# Designing a minibinder against a Leuconostoc metallo-endopeptidase

The surface our binder covers is a patch of strands and neighbouring loops on an ImmA/IrrE family metallo-endopeptidase from Leuconostoc. The binder, a helical protein of 78 residues, meets it mainly with its first two helices and the loop between them.

Target sequence: MSQNLYETNEKAIQEISEILNDKIAEFKITVISVPSDTSNADMSNINKRVIIFNPNFETSFSVPFRIAHEMSHILYGKSSETYTFSPLSKKDEEIEANLNGIRILADIFFADYYSRVQRWEYRYRFIELFDLQPITHLVEKCL

Starting binder: MMSRETMIRVLDRLIRIAEEDDDDDFEDAMDFFSMVAAVYNGYSPNNPISLEELREKAEESPEAAIELLKRKVEELKR

Predicted complex (target, then binder):
Amino acid sequence: MSQNLYETNEKAIQEISEILNDKIAEFKITVISVPSDTSNADMSNINKRVIIFNPNFETSFSVPFRIAHEMSHILYGKSSETYTFSPLSKKDEEIEANLNGIRILADIFFADYYSRVQRWEYRYRFIELFDLQPITHLVEKCL
Amino acid sequence: MMSRETMIRVLDRLIRIAEEDDDDDFEDAMDFFSMVAAVYNGYSPNNPISLEELREKAEESPEAAIELLKRKVEELKR
């Protein structure tokens, strides 16, 4: 499905979220929504393959990226640790989750329609769509 | 603003995951128990699950830790 056919960011996010949900199911990941205090970040546990998502969590990052970041801990993490969504952390595990989360979203957003040169040309549209401005430097490393 | 009924359902689901998914490593099991406790404690910060007590129960057996978690959920139902 082509990203160029989306009329609005809202429609794009909806379709991308549906694809992301399909990947979550494919990878046998359980996402549980737990509305809680605005300071309570999303969490993931690698061994149980569980993501705790807090819809009330105050963050500038888009929901698809928050999910992709926690998915990355489960898919690519080295241990069964529990993680909290900490995209501005300097810890290696959080940087890797950012990079892999960006790659997951890029593979969905660009699919097979875009060359590497084209992905670079459209990087700011990608950043704007997923609210990735605070980690622009990491997006530029992946695209 | 989560309802009590929704929180009970969430916690029951997490506890079921702990019961049904064998965990061979103590620290892996404890890590998940701690995550469940964090969810509970975010909802009930004035009467939290003691992580020290939870760990002591998990050292006795995984079943003892699960029973502690279940007891805390039962307190919410009243």
């Amino acid at each position: 499905m082509s990203q160029n056919l989306y009329e609005t960011n809202e429609k794009a996010i909806q379709e991308i979220s549906e694809i992301l949900n399909d990947k979550i199911a494919e990878f046998k990941i359980t996402v549980i929504s737990v509305p809680s205090d605005t300071s309570n970040a999303d969490m993931s546990n690698i061994n149980k393959r569980v993501i705790i998502f807090n819809p009330n969590f105050e963050t500038s990052f888009s929901v698809p990226f928050r999910i992709a970041h926690e998915m990355s801990h489960i898919l690519y993490g080295k241990s069964s640790e529990t993680y909290t969504f900490s995209p501005l952390s300097k810890k290696d595990e959080e940087i890797e989750a950012n990079l892999n989360g960006i790659r997951i979203l890029a593979d969905i957003f660009f699919a097979d329609y875009y060359s590497r040169v084209q992905r670079w040309e459209y990087r700011y549209r990608f950043i704007e769509l997923f609210d990735l401005q605070p980690i622009t430097h990491l997006v530029e490393k992946c695209l | 603003m989560m309802s009590r009924e929704t929180m009970i359902r969430v916690l029951d689901r997490l506890i079921r995951i702990a019961e049904e998914d064998d965990d061979d490593d103590f620290e892996d099991a404890m890590d998940f128990f701690s995550m469940v406790a964090a969810v509970y404690n975010g909802y009930s910060p004035n009467n939290p699950i003691s992580l020290e007590e939870l760990r002591e129960k998990a050292e006795e057996s995984p079943e003892a830790a699960i029973e502690l978690l279940k007891r805390k959920v039962e307190e919410l139902k009243r």

All structures and binding effects here, however plausible, are computed rather than measured. Each mutant is made from the working design, the best so far, and compared with it. Mutations are always in the binder.

## 1. Positions 2 and 21

We change methionine 2 to isoleucine and aspartate 21 to glutamate. The predicted outcome is essentially no change in affinity. Ile2 rests on target Val34 and Pro35, as methionine does. Glu21 loses the packing against target Lys48 but keeps the backbone hydrogen bond, which needs no particular side chain. Neither mutation is kept.

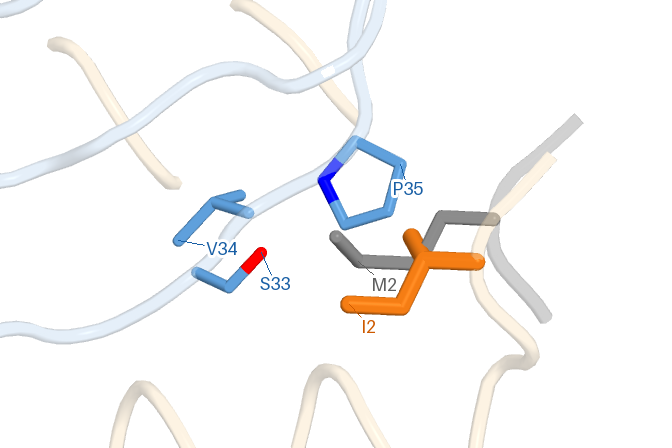
Methionine 2 to isoleucine near target Val34 and Pro35, with the old side chain gray, the new one orange and target residues blue. Here and below, any dashes link polar atoms that lie close in one sampled model; the text counts only contacts that most of the models share.

## 2. Positions 14, 28, 32 and 39

With leucine 14 to asparagine, aspartate 28 to isoleucine, phenylalanine 32 to leucine and valine 39 to tyrosine, the binder is predicted to hold the target far less firmly. No reliable bound arrangement emerges, so we reason from the old contacts. Leu14 in helix 1 covers target Ile32 and Ile52, and Val39 in helix 2 covers target Val34 and Ile52. Asparagine may be too polar for this greasy patch and tyrosine too large.

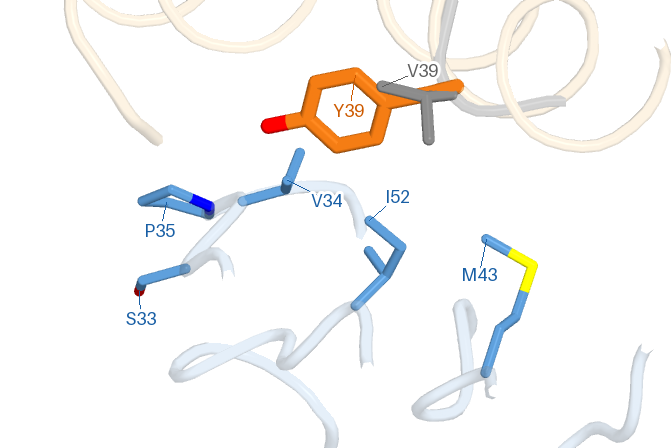
Valine 39 to tyrosine, overlaid on the earlier pose, near target Val34, Met43 and Ile52.

## 3. Positions 28 and 31

Taking aspartate 28 to glycine and aspartate 31 to lysine gives predicted binding equivalent to the working design's. Gly28 gives up a hydrogen bond to target Ser80, and Lys31, like aspartate, only grazes the surface. New contacts from binder Ile17 to target Lys48 and binder Asp24 to target Asn47 may compensate. We keep the starting design.

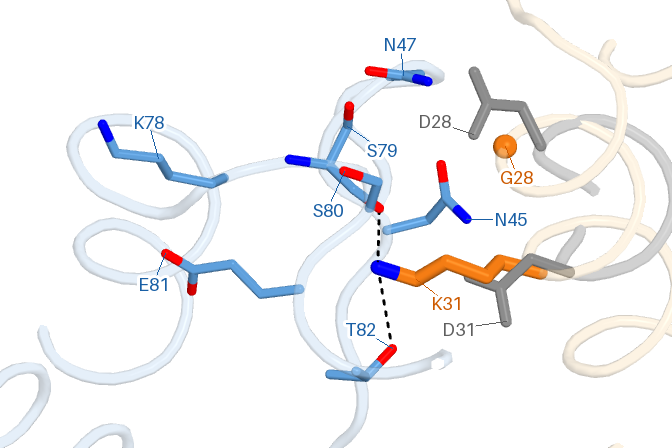
Aspartate 28 to glycine and aspartate 31 to lysine near target Asn47, Ser80 and Thr82.

## 4. Positions 2, 17, 31 and 32

What methionine 2 to isoleucine, isoleucine 17 to leucine, aspartate 31 to serine and phenylalanine 32 to glutamate do to predicted binding is weaken it greatly. The complex has no dependable structure. Since mutant 1 tolerates Ile2, suspicion falls elsewhere, especially on Glu32, which puts a charge where a ring lies against target Asn45, Lys48 and Val50.

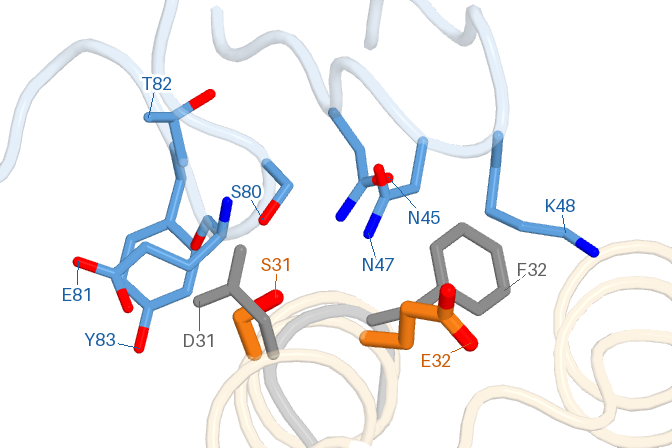
Aspartate 31 to serine and phenylalanine 32 to glutamate near target Asn45, Lys48 and Thr82.

## 5. Positions 14, 17, 28 and 39

Here we change leucine 14 to glutamine, isoleucine 17 to leucine, aspartate 28 to leucine and valine 39 to serine. The prediction is a large loss of affinity, with the binder's placement uncertain. Both Gln14 and Ser39 replace hydrophobic neighbours of target Ile52 with polar groups, plausibly making that patch costlier to bury.

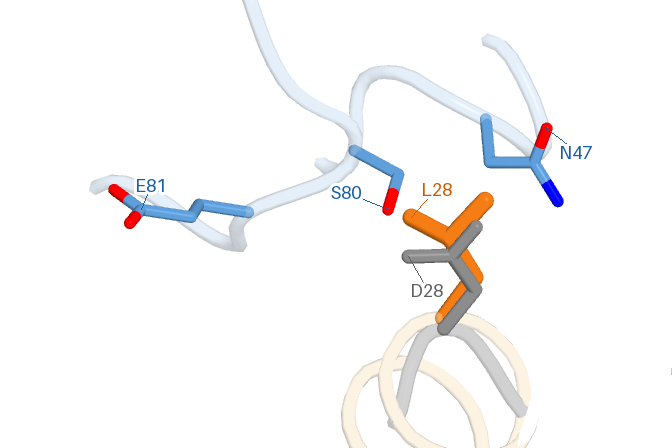
Aspartate 28 to leucine, overlaid on the earlier pose, near target Asn47, Ser80 and Glu81.

## 6. Positions 2, 17, 32 and 39

With methionine 2 to lysine, isoleucine 17 to valine, phenylalanine 32 to tryptophan and valine 39 to proline, the modelled hold is much weaker. No convincing complex forms. Proline lacks the amide hydrogen a helix uses and may distort helix 2, while tryptophan may crowd target Asn45 and Lys48. We cannot separate these effects.

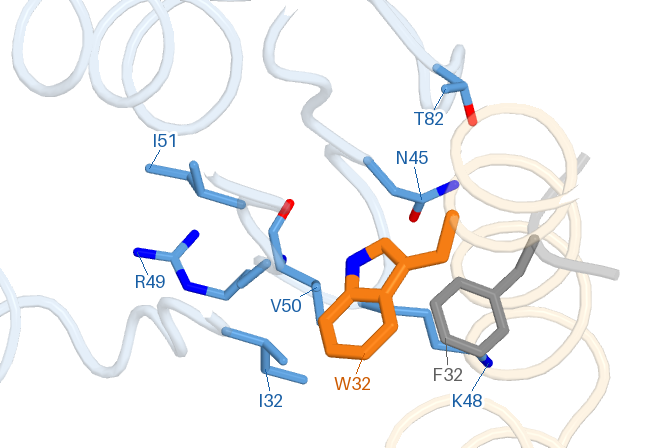
Phenylalanine 32 to tryptophan, overlaid on the earlier pose, near target Asn45, Lys48 and Val50.

## 7. Positions 22 and 31

Changing aspartate 22 to proline and aspartate 31 to glycine gives better predicted binding than the working design. Where Asp31 only brushes the target, Gly31 makes a backbone hydrogen bond to target Thr82, perhaps because losing the side chain lets helix 2 approach. Pro22 hardly reaches target Lys48 but might stiffen its loop, so the credit stays with the pair. Binder Phe32 loses contact with target Val50. Both mutations enter the working design.

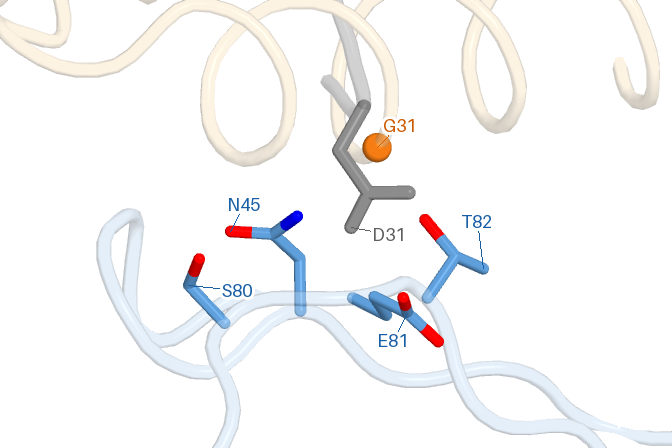
Aspartate 31 to glycine near target Asn45, Ser80, Glu81 and Thr82.

## 8. Positions 2, 32, 35 and 39

The effect of methionine 2 to tryptophan, phenylalanine 32 to glutamine, methionine 35 to arginine and valine 39 to isoleucine is to weaken predicted binding severely. The binder finds no clear resting place. Met35, in helix 2, normally lies among target Met43, Ser44, Asn45, Ile52 and Thr82, and burying arginine's charge there is one likely cost.

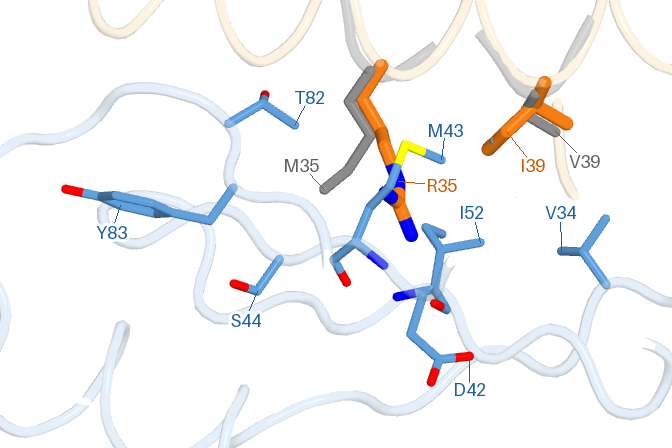
Methionine 35 to arginine and valine 39 to isoleucine, overlaid on the earlier pose, near target Met43, Ile52 and Thr82.

## 9. Positions 10 and 14

For valine 10 to leucine and leucine 14 to glutamine, the predicted outcome is a steep drop in affinity, without a trustworthy bound structure. Both original side chains cover target Ile32 from helix 1. Leu10 adds bulk and Gln14 adds polarity, and either could spoil that packing.

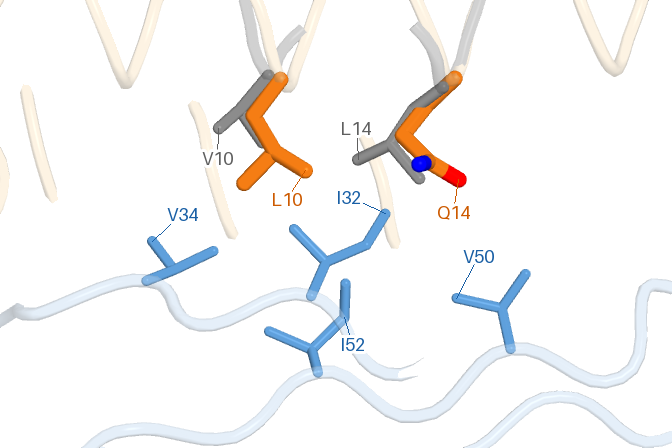
Valine 10 to leucine and leucine 14 to glutamine, overlaid on the earlier pose, near target Ile32 and Ile52.

## 10. Positions 14 and 32

With leucine 14 to tyrosine and phenylalanine 32 to leucine, the binder is expected to grip far less firmly. Its position is unresolved. Tyr14 brings a bulky ring and a hydroxyl toward target Ile32 and Ile52, while Leu32 removes the flat face lying against target Asn45 and Lys48. Either may be responsible.

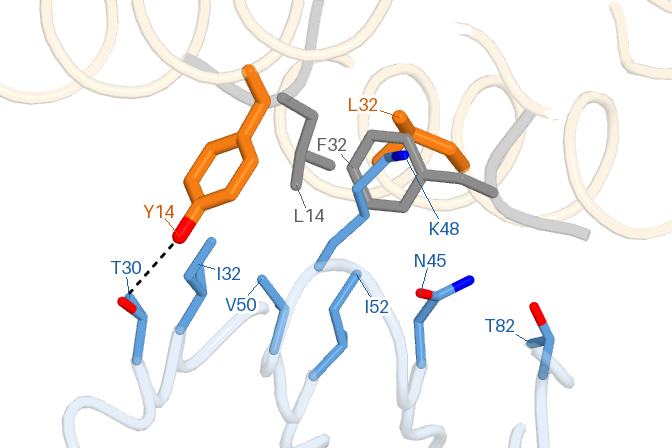
Leucine 14 to tyrosine and phenylalanine 32 to leucine near target Ile32, Asn45, Lys48 and Ile52.

## 11. Positions 2, 32, 35 and 39

Methionine 2 to leucine, phenylalanine 32 to tryptophan, methionine 35 to glycine and valine 39 to tryptophan give far worse predicted binding than the working design. No credible docking results. Gly35 probably leaves a hollow over target Met43 and Ile52, and the flanking tryptophans may be too large for their sites.

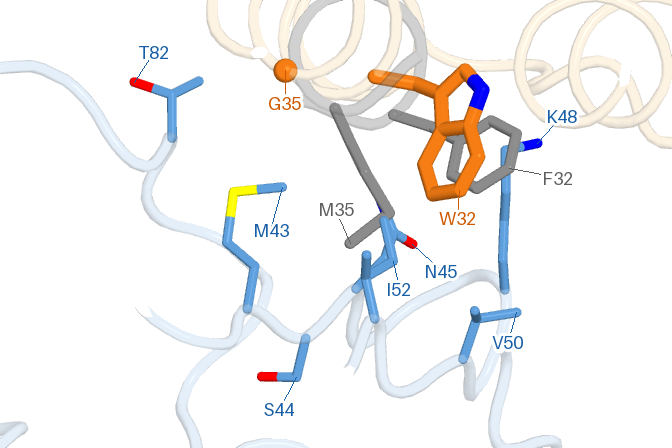
Phenylalanine 32 to tryptophan and methionine 35 to glycine near target Met43, Asn45, Lys48 and Ile52.

## 12. Positions 2, 13, 14 and 38

What methionine 2 to leucine, arginine 13 to methionine, leucine 14 to asparagine and alanine 38 to threonine do to computed binding is weaken it sharply. The interface cannot be placed reliably. Arg13 and Leu14 both lean on target Ile32. As in mutants 2, 5 and 9, an amide replaces Leu14, making it the leading suspect.

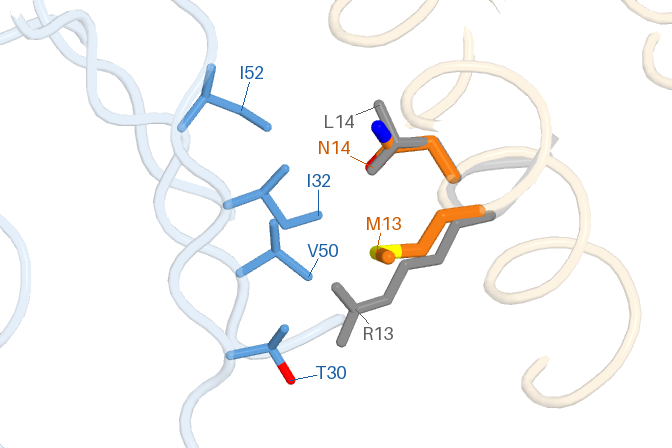
Arginine 13 to methionine and leucine 14 to asparagine near target Thr30, Ile32 and Ile52.

## 13. Positions 13, 21, 28 and 35

We change arginine 13 to leucine, aspartate 21 to asparagine, aspartate 28 to histidine and methionine 35 to glutamine. The prediction is a loss of affinity. Leu13 and Asn21 preserve the old contacts, and His28 adds hydrogen bonds to the backbone of target Ser80 and Glu81. Gln35 hydrogen bonds to target Ser44 and Asn45 but leaves Ile52 and Thr82. The binder's Leu14–Ile52, Gly31–Thr82 and Ala38–Met43 contacts with the target also vanish. The new hydrogen bonds apparently cannot repay these losses.

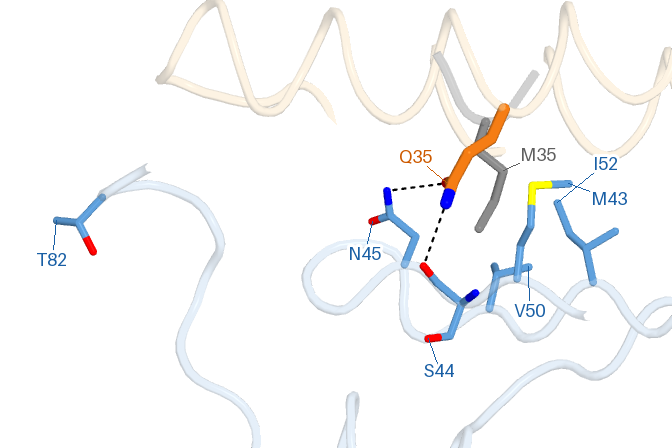
Methionine 35 to glutamine near target Met43, Ser44, Asn45 and Ile52.

## 14. Positions 14 and 32

With leucine 14 to phenylalanine and phenylalanine 32 to tyrosine, the binder is predicted to hold less firmly. Both rings keep their predecessors' partners, and the changes appear elsewhere. Binder Val10 leaves target Ile32, and binder Asp28 abandons target Ser80 for the like-charged Glu81. Added bulk may be shifting the helices.

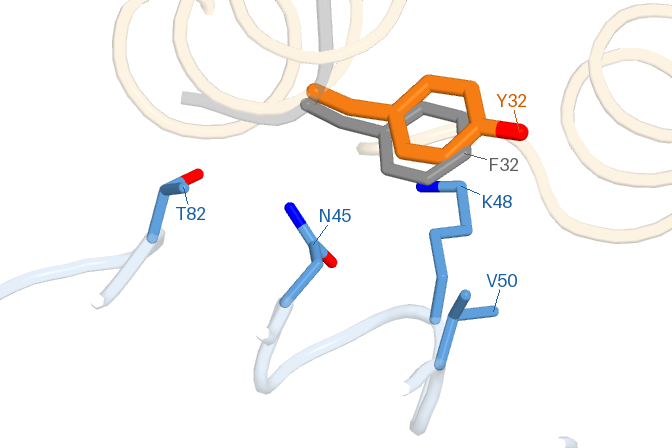
Phenylalanine 32 to tyrosine near target Asn45, Lys48, Val50 and Thr82.

## 15. Positions 2, 38, 42 and 67

Methionine 2 to isoleucine, alanine 38 to threonine, glycine 42 to asparagine and glutamate 67 to glutamine give better predicted binding than the working design. Asn42, in helix 2, packs against target Asn40, which glycine only skims, and this may extend the interface. Thr38 stays on target Met43, Ile2 keeps target Pro35 but loses Val34, and position 67 has no steady target contact. No mutation can be credited alone, and all four are carried forward.

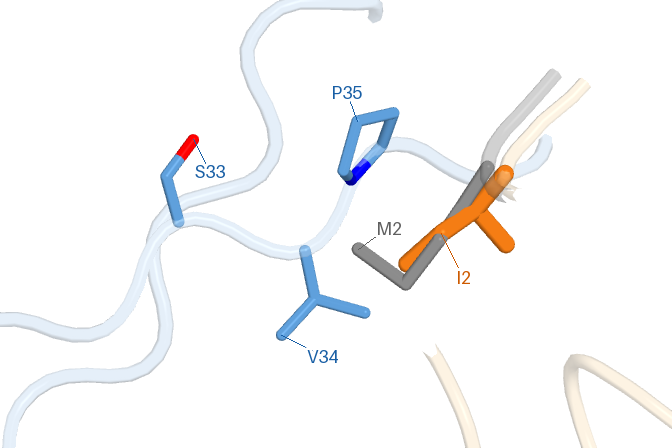
Methionine 2 to isoleucine near target Ser33, Val34 and Pro35.

## 16. Positions 1, 21, 28 and 32

The effect of methionine 1 to glutamine, aspartate 21 to serine, aspartate 28 to glutamine and phenylalanine 32 to tyrosine is to leave predicted binding about as it is. Gln1 loses only a faint touch on target Asn56. Ser21 keeps the backbone bond to target Lys48, Gln28 bonds to target Asn47 while releasing Ser80, and Tyr32 packs as phenylalanine does. These polar surroundings seem accommodating. The working design stands.

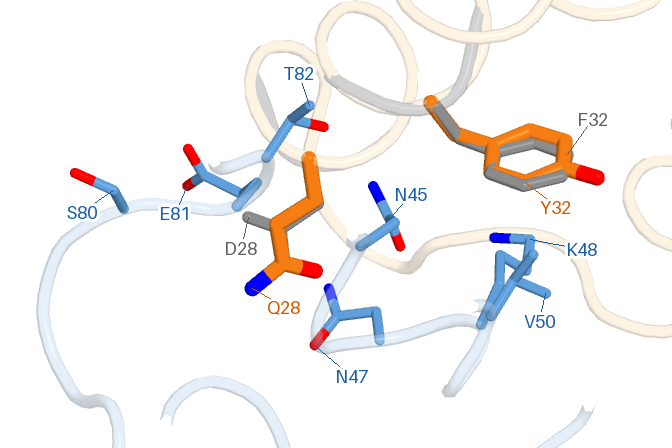
Aspartate 28 to glutamine and phenylalanine 32 to tyrosine near target Asn45, Asn47, Lys48 and Glu81.

## 17. Positions 21, 23, 35 and 42

Now we change aspartate 21 to glutamate, aspartate 23 to serine, methionine 35 to proline and asparagine 42 to glutamate. Predicted affinity falls greatly. Glu21 loses the backbone bond to target Lys48, and Ser23 reduces a salt bridge with that lysine to a hydrogen bond. Pro35 touches only target Met43 and may kink helix 2. Glu42 gains hydrogen bonds to target Asp37 and Asn40, apparently too little compensation.

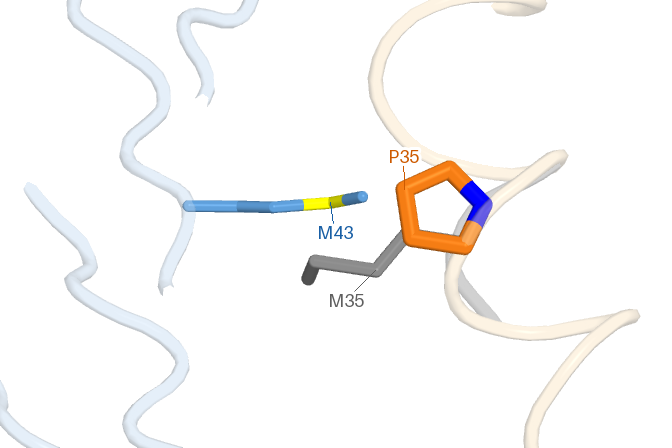
Methionine 35 to proline near target Met43, with the old binder overlaid on the new pose.

## 18. Positions 14 and 32

With leucine 14 to methionine and phenylalanine 32 to tyrosine, the modelled hold is about as firm as before. Met14 keeps target Ile52 but loses Ile32, and Tyr32 stays on target Asn45 and Lys48. Tyr32 is tolerated again, which points to Phe14 as the likelier problem in mutant 14, although the background differs. Neither mutation is adopted.

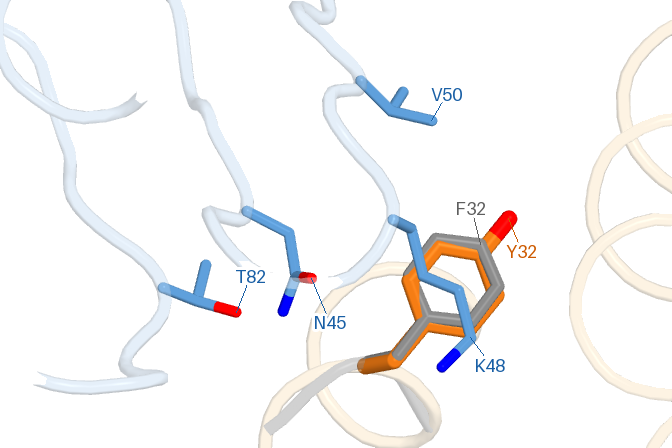
Phenylalanine 32 to tyrosine beside target Asn45, Lys48 and Val50.

## 19. Positions 35 and 39

Methionine 35 to phenylalanine and valine 39 to isoleucine give worse predicted binding than the working design. Phe35 trades target Thr82 for Ser44, and Ile39 adds target Met43. However, binder Leu14 leaves target Ile52, Asp28 stops packing on target Ser80, and Gly31 loses its bond to target Thr82. The larger side chains probably prop the binder away from the surface.

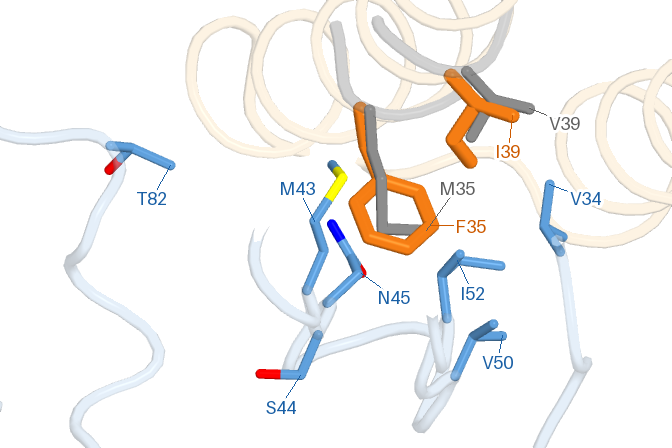
Methionine 35 to phenylalanine and valine 39 to isoleucine near target Met43, Ile52 and Thr82.

## What this target wants

The best design is mutant 15, which also carries the mutations of mutant 7. Its interface is modelled with confidence, and its predicted binding is far better than the starting binder's.

Final binder: MISRETMIRVLDRLIRIAEEDPDDDFEDAMGFFSMVATVYNNYSPNNPISLEELREKAEESPEAAIQLLKRKVEELKR

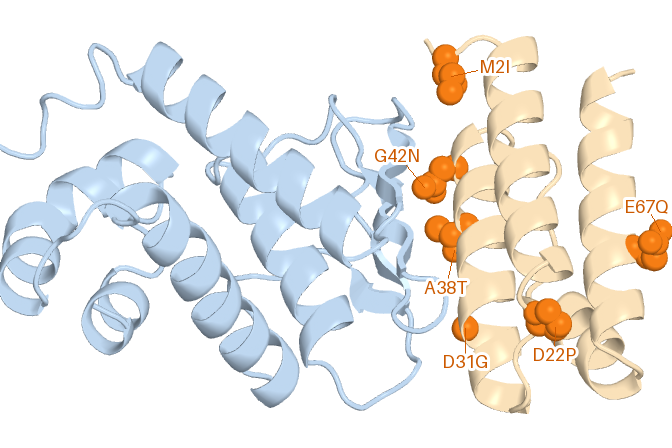
The final complex, with the target pale blue, the binder pale orange and side chains that differ from the start as orange spheres.

The predictions favor a closely fitted hydrophobic centre over target Ile32, Met43, Val50 and Ile52, supplied by binder Val10, Leu14, Met35 and Val39. Position 14 suits leucine or methionine. Every mutant replacing Met35 or Val39 fares worse, though always with other mutations present. Binder position 32 suits phenylalanine or tyrosine against target Asn45 and Lys48.

Around this centre, the predictions favor keeping binder Asp23 paired with target Lys48, and Gly31 close to target Thr82, together with Pro22. Binder Thr38 and Asn42, against target Met43 and Asn40, belong to the other favorable set, with Ile2 and Gln67. Binder positions 21 and 28 accept several side chains. The changes to avoid are polar groups or extra bulk in the hydrophobic centre, proline within helix 2, and hydrogen bonds gained at the expense of close packing.